User: What surface does this minibinder cover on signal peptidase I from Acidithiobacillus ferrooxidans?

The target sequence is: MHYGISIDPQYESCLPWSNFLVHYEQPKTLHVGELVLFHYHKEDVITKGDKPILVVKYVAALPGDTIRIQKDGSVWIDGKYWGKRWLIPWAQMKHLKILQPGTYTVQKGHVLMMGTTTGSYDGRYWGTVPDQNILGRAWVL

The starting binder is: NSLRELREHFLEEAEEAGDPGEARKWRELARMAKERPRKLVYLMMEAARAREEARGDADLRRRLRRLARKTGVDASLVLFMGSKFHVVSSHHQ

Predicted starting complex, target first:
């Protein structure tokens, strides 16, 4: 089992850090507040293809947790305020996925992935991802 | 995620290691994460860079031994780090 060190900060905005240690082993158990590396398949409107990208974000919600997305953009997890959706105009212009306001429960085998900066395009817009998309745990260096 | 959580993870690796020598290396890394965290981060990054840049195993070992001399850290530990850590790319959104 091998470890990777991310030292190339070419892209920023979802987290305030740029250096991570990644353990390439799918975790047996996930906990809210952990950083993970995972695949997200971003639909590219121009090529009409599904393009996987590698993303590091926090685990924000687990199966059984409830995510409420309000019309004003506020996001609540299990009745506690989490943050807001700042990227709606940007995501609309780019033709990216945007969940409609509503209440969502994380299904078994899924996880909600969130960044902490205002520029994070993450689960508050695209919803949960399957556990099989997770490549490993990450730690800030 | 903090270096404390990384220390705990390295101790788990030591518990799971089948080889006593490998277990000892993981415990040494865990100790560094607690006692000399900046040196640990520097060494992990430089060992991974040496692995990426080296032209074959002999060159890698020479680079890692040089790094050990430069930092005053035991060469067997630095060689172990070079065997485990790679440079990778990641993307944020």
């Amino acid at each position: 089992m091998h470890y990777g060190i991310s030292i190339d900060p070419q892209y920023e905005s979802c987290l305030p850090w740029s250096n991570f240690l990644v353990h390439y082993e799918q975790p047996k158990t996930l906990h809210v507040g952990e950083l993970v590396l995972f695949h997200y398949h971003k639909e590219d409107v121009i090529t009409k293809g599904d393009k996987p990208i590698l993303v590091v974000k926090y685990v924000a919600a687990l199966p059984g947790d409830t995510i409420r997305i309000q019309k004003d953009g506020s996001v609540w997890i299990d009745g506690k305020y989490w943050g807001k959706r700042w990227l709606i105009p940007w995501a609309q212009m780019k033709h990216l996925k945007i969940l409609q306001p509503g209440t969502y429960t994380v299904q078994k085998g899924h996880v909600l992935m969130m960044g902490t900066t205002t520029g994070s395009y993450d689960g508050r817009y695209w919803g949960t991802v399957p556990d099989q998309n997770i490549l490993g745990r990450a730690w800030v260096l | 995620n903090s270096l404390r959580e990384l220390r705990e993870h390295f101790l788990e690796e030591a518990e799971e290691a089948g080889d006593p020598g490998e277990a000892r290396k993981w415990r040494e890394l865990a100790r560094m994460a607690k006692e000399r965290p900046r040196k640990l981060v520097y060494l992990m990054m430089e060992a991974a860079r040496a692995r990426e840049e080296a032209r074959g195993d002999a060159d890698l070992r020479r680079r890692l031994r040089r790094l050990a001399r430069k930092t005053g850290v035991d060469a067997s530990l630095v060689l172990f780090m070079g065997s485990k850590f790679h440079v990778v790319s990641s993307h944020h959104q």

Expert: It covers a largely hydrophobic patch of target strands, including Tyr3, Ile5, Leu21, His23 and Trp139, with Ile7 and Leu141 in adjoining loops. Binder helices 1 and 3 lie against the patch, and a short binder strand pairs with the target's backbone at Tyr3 and Ile5. The structures, and every verdict on how a mutation affects binding, come from computation rather than measurement.

User: What happens with Lys84 to His in binder helix 5, plus Val88 to Leu in the tail?

Expert: Predicted binding is about the same, so the starting design remains the parent. His84 preserves the backbone hydrogen bond to the target's Tyr3. Leu88, like valine, lies against target Gly4, Ile5, Ser6 and Tyr24 and bonds to the Ile5 backbone.

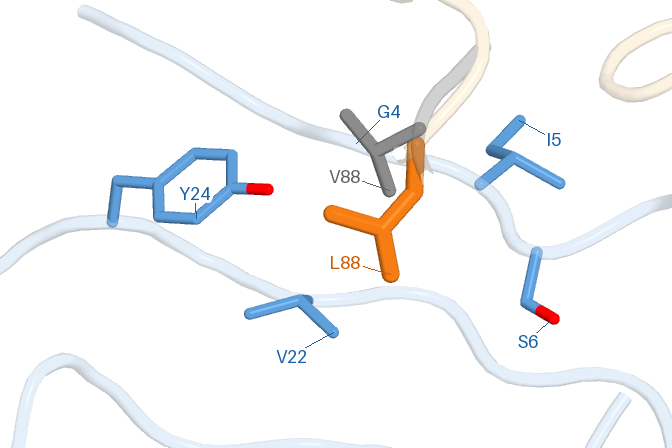
Val88 to Leu near target Ile5, Ser6 and Tyr24, with the old side chain gray, the new one orange and target residues blue. Throughout, dashed lines are the polar contacts of just the one model drawn; some don't hold up in repeat predictions, and the text doesn't count them.

User: And His86 to Glu, in the binder's strand?

Expert: The modelled interaction holds steady, and the parent stays. The side chain trades the target's His2 for Met1, while the backbone bonds to target Tyr3 and Ile5 persist.

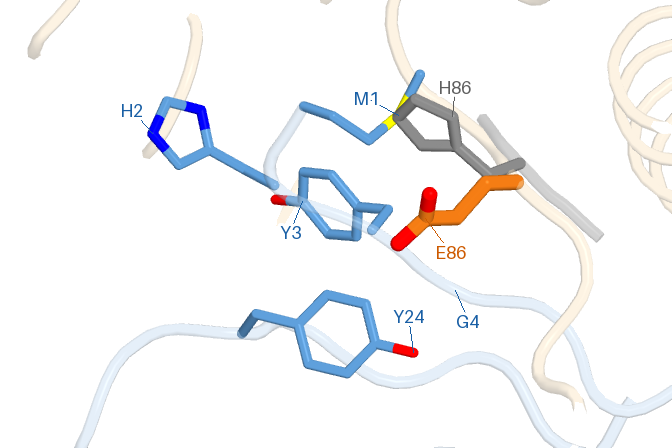
His86 to Glu beside target Met1, His2 and Tyr3.

User: What about Lys84 to Ile?

Expert: This mutant is predicted to bind more tightly and becomes the parent. The local contacts don't explain why: lysine made a backbone bond to the target's Tyr3, whereas isoleucine only grazes His2 and Tyr3. Farther along, binder His92 gains a backbone bond to target Val56, and binder Gln93 meets target Phe20, so the benefit may be indirect.

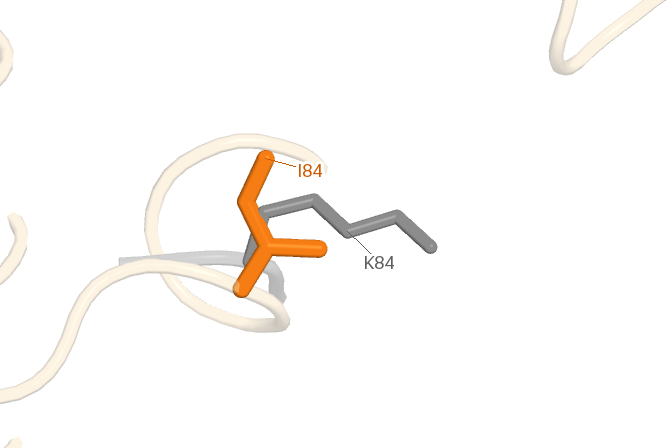
Lys84 to Ile, with no target residue near enough to be drawn.

User: How does His86 to Ala fare?

Expert: It makes no real difference to predicted binding and is set aside. Alanine touches the target's Met1 and retains the backbone bonds to Tyr3 and Ile5. With glutamate also tolerated, this position seems to work through its main chain, as is common in strand pairing.

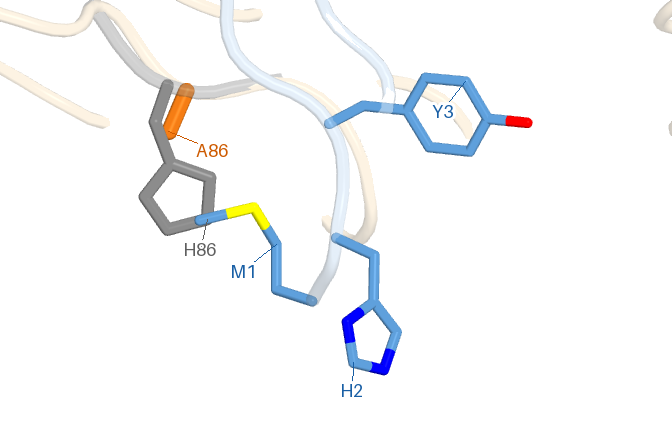
His86 to Ala near target Met1, His2 and Tyr3.

User: What does His9 to Met do in helix 1?

Expert: The modelled interaction gets weaker, so histidine stays. Methionine still rests against the target's Tyr3, His23 and Trp139, but loses the hydrogen bonds to Tyr3 and His23. The binder also settles differently, with its Phe10 leaving target Leu21. The polar ring may help position the helix.

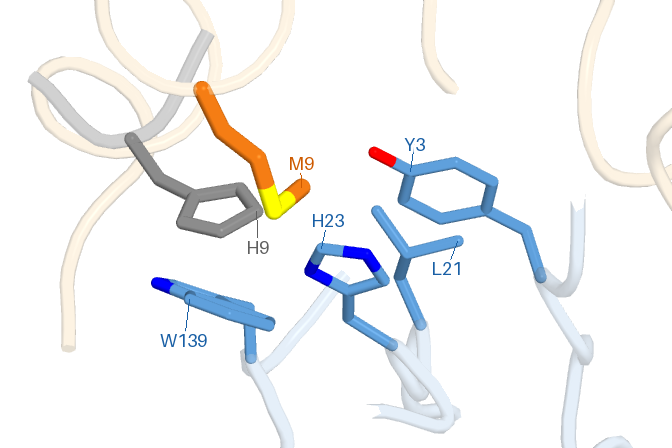
His9 to Met among target Tyr3, Leu21, His23 and Trp139.

User: Suppose Val41 to Ile in helix 3 comes with His92 to Leu in the tail?

Expert: By the model, binding is about as likely as before, and neither is kept. Ile41 meets the target's Leu141 just as valine does. Leu92 loses the backbone bonds to target Leu54 and Val56, which suggests those tail contacts are dispensable.

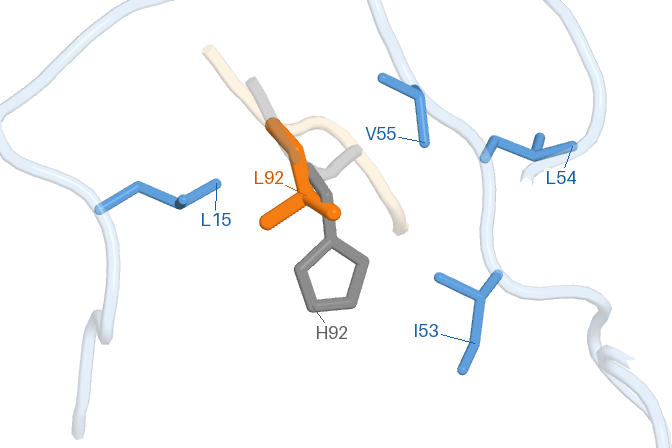
His92 to Leu near target Ile53, Leu54 and Val55.

User: And His9 to Tyr together with His91 to Leu?

Expert: The pair is predicted to bind more weakly and is dropped. Tyr9 retains histidine's contacts, including the hydrogen bonds to the target's Tyr3 and His23. Leu91 exchanges target Leu37 for Ser6 and Phe20 while staying against Leu54 and Val56. The contacts offer no clear cause, and either mutation could be responsible.

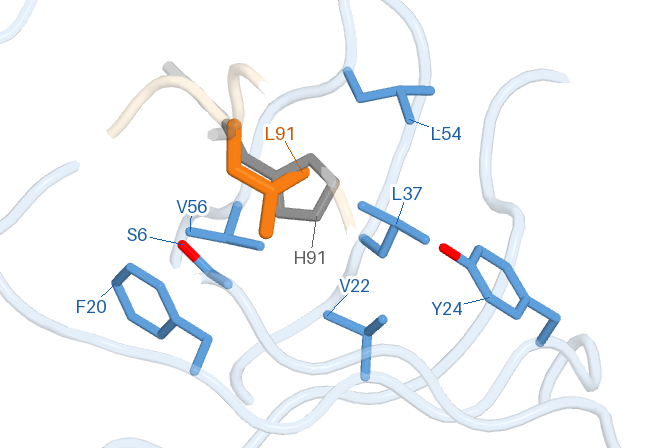
His91 to Leu near target Ser6, Phe20, Leu37, Leu54 and Val56.

User: What about Phe85 to His, in the strand?

Expert: The modelled interaction gets much weaker, and phenylalanine stays. Its ring spans the target's Tyr3, Ile5 and Leu21, while histidine reaches only Ile5. Binder Met44 also loses target Ile5 and Leu141, and binder Met45 loses target Ile7. A more polar ring probably suits this greasy center poorly, loosening the packing around it.

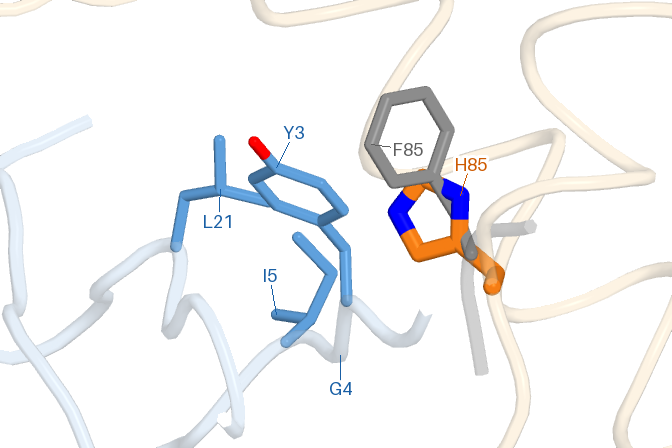
Phe85 to His beside target Tyr3, Ile5 and Leu21.

User: How about Met44 to Val in helix 3, with His91 to Asn?

Expert: This mutant is less likely to bind, by the model, so the parent stands. Methionine reaches the target's Ile5, Leu21 and Leu141, but the shorter valine touches only Ile5. Asn91 replaces side-chain contacts to target Leu37, Leu54 and Val56 with a backbone bond to Leu54. Lost hydrophobic contact is a plausible cause, though the two effects can't be separated.

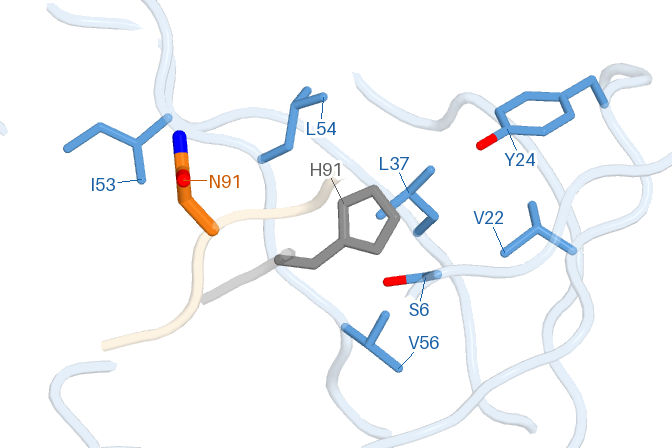
His91 to Asn near target Leu37, Leu54 and Val56.

User: What follows from Leu6 to Phe in helix 1?

Expert: Predicted binding is far weaker, and leucine is retained. Phenylalanine keeps the target's Leu21 and Trp139 and adds Leu141, but the binder moves: its Ser2 loses a hydrogen bond to the backbone of target Val140, and its Phe10 leaves target Leu21. The ring probably fits the space less well than leucine, despite touching more.

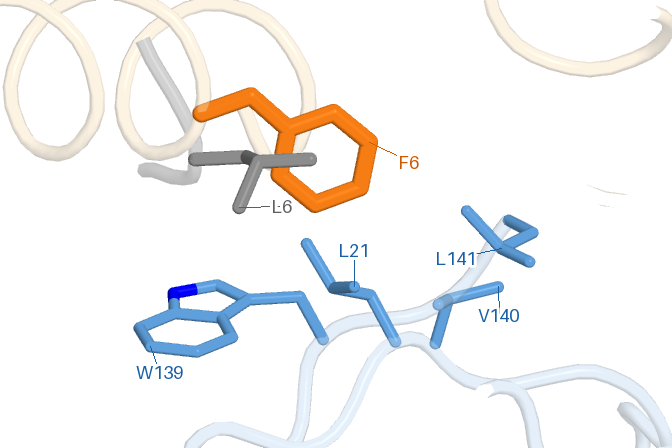
Leu6 to Phe against target Leu21, Trp139, Val140 and Leu141.

User: And Leu3 to Phe in helix 1, with Trp26 to Tyr in helix 2?

Expert: The modelled interaction gets stronger, and this mutant becomes the parent, carrying Ile84 with it. Binder Leu3 had no consistent target contact, but Phe3 reaches the target's Leu141. Tyr26 only brushes target Tyr3, where tryptophan rested, and binder Phe10 and Ile84 now lie against that ring. Binder Glu13 loses its hydrogen bond to target Tyr3 and sits near target Glu25. Extra hydrophobic cover may explain the gain, but neither mutation can be credited alone.

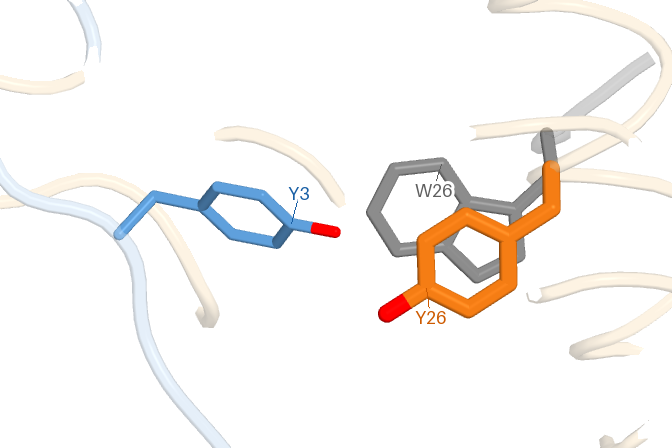
Trp26 to Tyr beside target Tyr3.

User: What does Met45 to Ile do in helix 3?

Expert: Predicted binding is essentially unchanged, so methionine stays. Isoleucine only skims the target's Ile7, which methionine lay against, while binder Met44 swaps target Leu21 for Ile5. Close contact from position 45 appears optional.

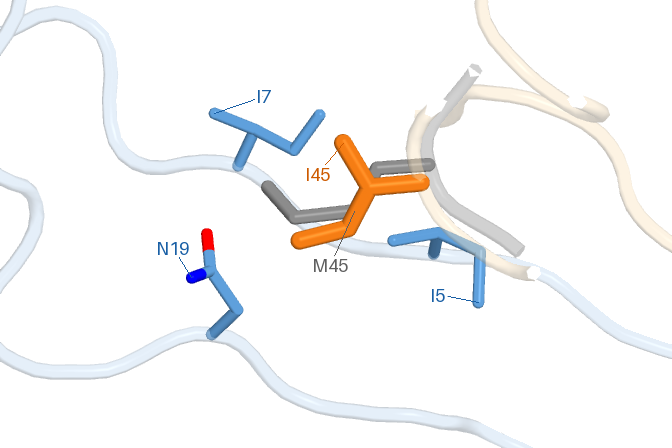
Met45 to Ile near target Ile5, Ile7 and Asn19.

User: And Glu13 to Ser, in helix 1?

Expert: The model sees no appreciable change, and the parent is kept. Serine removes a negative charge near the target's Glu25 and makes only faint contact with Tyr3. Like charges repel, but this pairing apparently costs little.

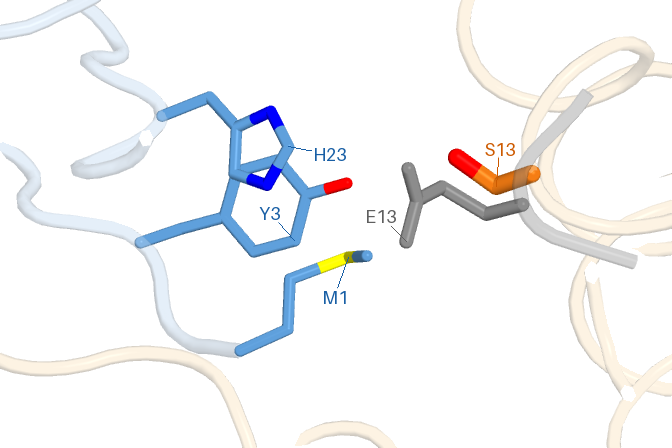
Glu13 to Ser near target Met1, Tyr3 and His23.

User: What about Gln93 to Leu, at the binder's tip?

Expert: It is expected to bind about as well as the parent and isn't adopted. Glutamine just brushes the target's Ile53, whereas leucine settles against Ile53 and Val55. A chain end may be too mobile to profit from such contact.

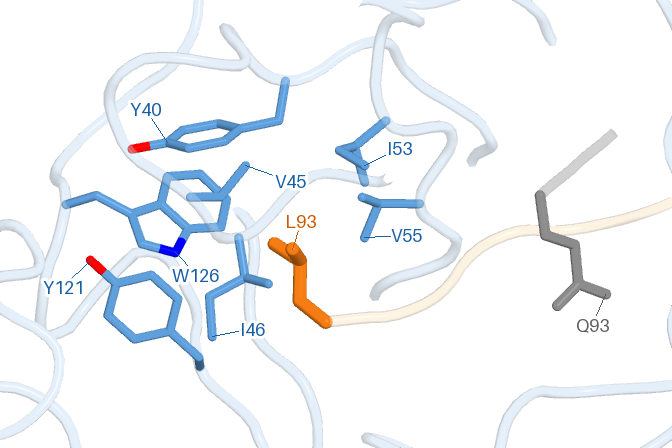
Gln93 to Leu near target Ile53 and Val55, with the old binder overlaid on the new pose.

User: And His91 to Trp combined with Gln93 to Leu?

Expert: The modelled interaction is again no stronger or weaker, leaving the parent in place. His91 has no consistent contact in this parent, while tryptophan meets the target's Ser6, Phe20, Val22, Leu37 and Leu54. Leu93 now lands by target Glu12, Cys14 and Val56, and that change of partners suggests a tail with no settled position.

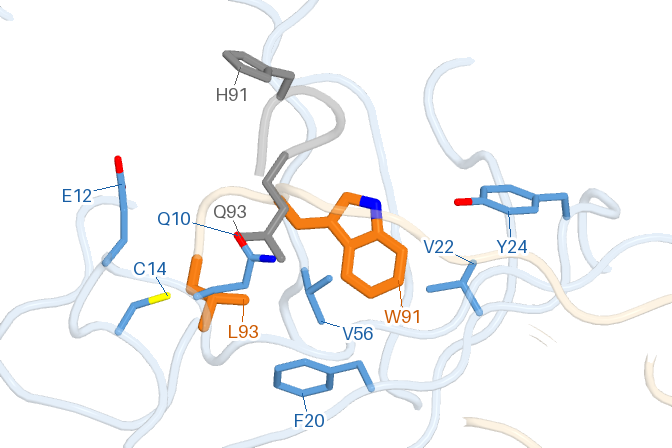
His91 to Trp and Gln93 to Leu near target Glu12, Cys14, Phe20, Val22 and Val56, with the old binder overlaid on the new pose.

User: How does Ser83 to Thr fare in helix 5?

Expert: Predicted binding stays level, and serine remains. Its backbone hydrogen bond to the target's His2 gives way to a glancing contact, so that bond seems to matter little.

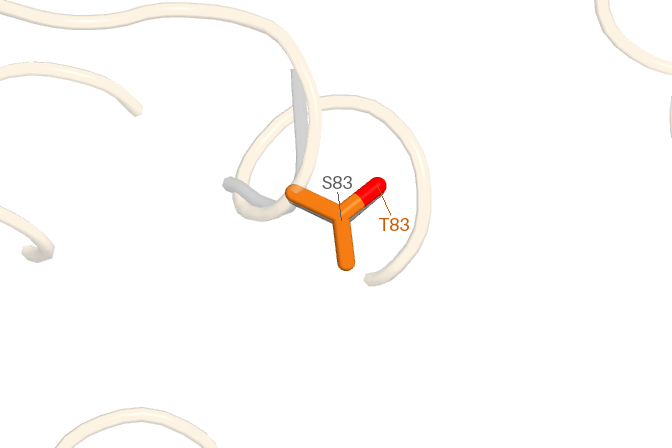
Ser83 to Thr, with no target residue close enough to show.

User: What about Arg49 to Ile in helix 3, plus Phe85 to Tyr?

Expert: This mutant is much less likely to bind, by the model, and is discarded. Arg49 only grazes the target's Ile7, and isoleucine has no lasting contact. Tyr85 keeps target Tyr3 and Leu21 but loses Ile5. A hydroxyl in this hydrophobic spot is the likelier culprit, in keeping with the histidine result, though position 49 may contribute.

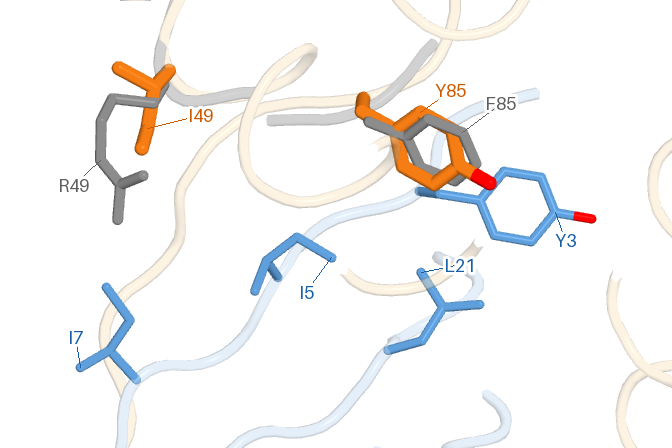
Phe85 to Tyr and Arg49 to Ile, with target Tyr3, Ile5, Ile7 and Leu21.

User: And Glu5 to Lys with Leu6 to Lys, both in helix 1?

Expert: The pair is predicted to bind far more weakly, and neither is carried forward. Reversing the charge at binder position 5 removes a salt bridge to the target's Arg137. Lys6 still lies against target Leu21 and Trp139 and bonds to the Val140 backbone, but brings a charge into nonpolar surroundings. Binder Phe3 and Met44 also lose target Leu141. Either mutation could account for the drop.

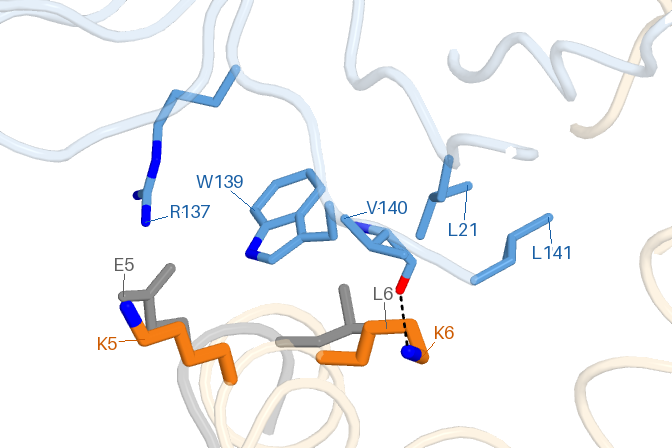
Glu5 to Lys and Leu6 to Lys near target Leu21, Arg137, Trp139 and Val140.

User: Which design is best overall?

Expert: The one carrying Leu3 to Phe, Trp26 to Tyr and Lys84 to Ile. It is predicted to bind more tightly than the start, with a confidently modelled interface.

Its sequence is: NSFRELREHFLEEAEEAGDPGEARKYRELARMAKERPRKLVYLMMEAARAREEARGDADLRRRLRRLARKTGVDASLVLFMGSIFHVVSSHHQ

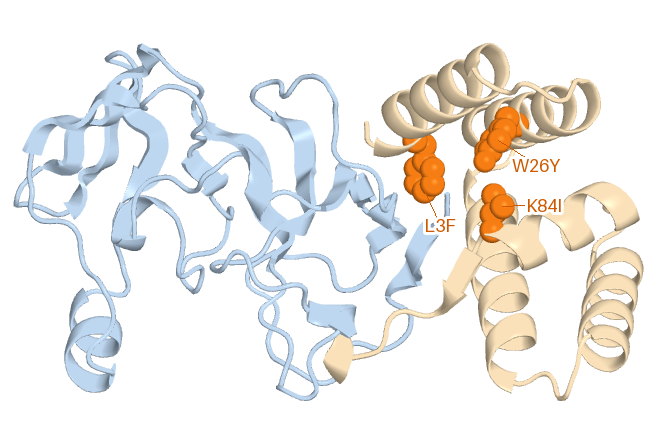
The final complex, with the target pale blue, the binder pale orange and side chains that differ from the start as orange spheres.

User: So what does this target want from a binder?

Expert: The predictions favor a well-fitted hydrophobic core beside a paired strand. Binder Phe85 supplies a nonpolar ring over target Tyr3, Ile5 and Leu21, and binder Leu6 a medium-sized aliphatic side chain against target Leu21 and Trp139. They also favor histidine at binder position 9, hydrogen-bonded to target Tyr3, along with Ile84 and the combination of Phe3 and Tyr26. On evidence from paired mutations only, it seems worth keeping the long Met44 near target Leu141 and the acidic Glu5 facing target Arg137.

Binder positions 86 and 88 hold the strand pairing through their backbones and accept the side chains tried, while extra bulk at the tail's tip brings no predicted gain. The changes to avoid are a more polar ring at 85, an aromatic ring or probably a charge at 6, and the loss of hydrogen bonding at 9.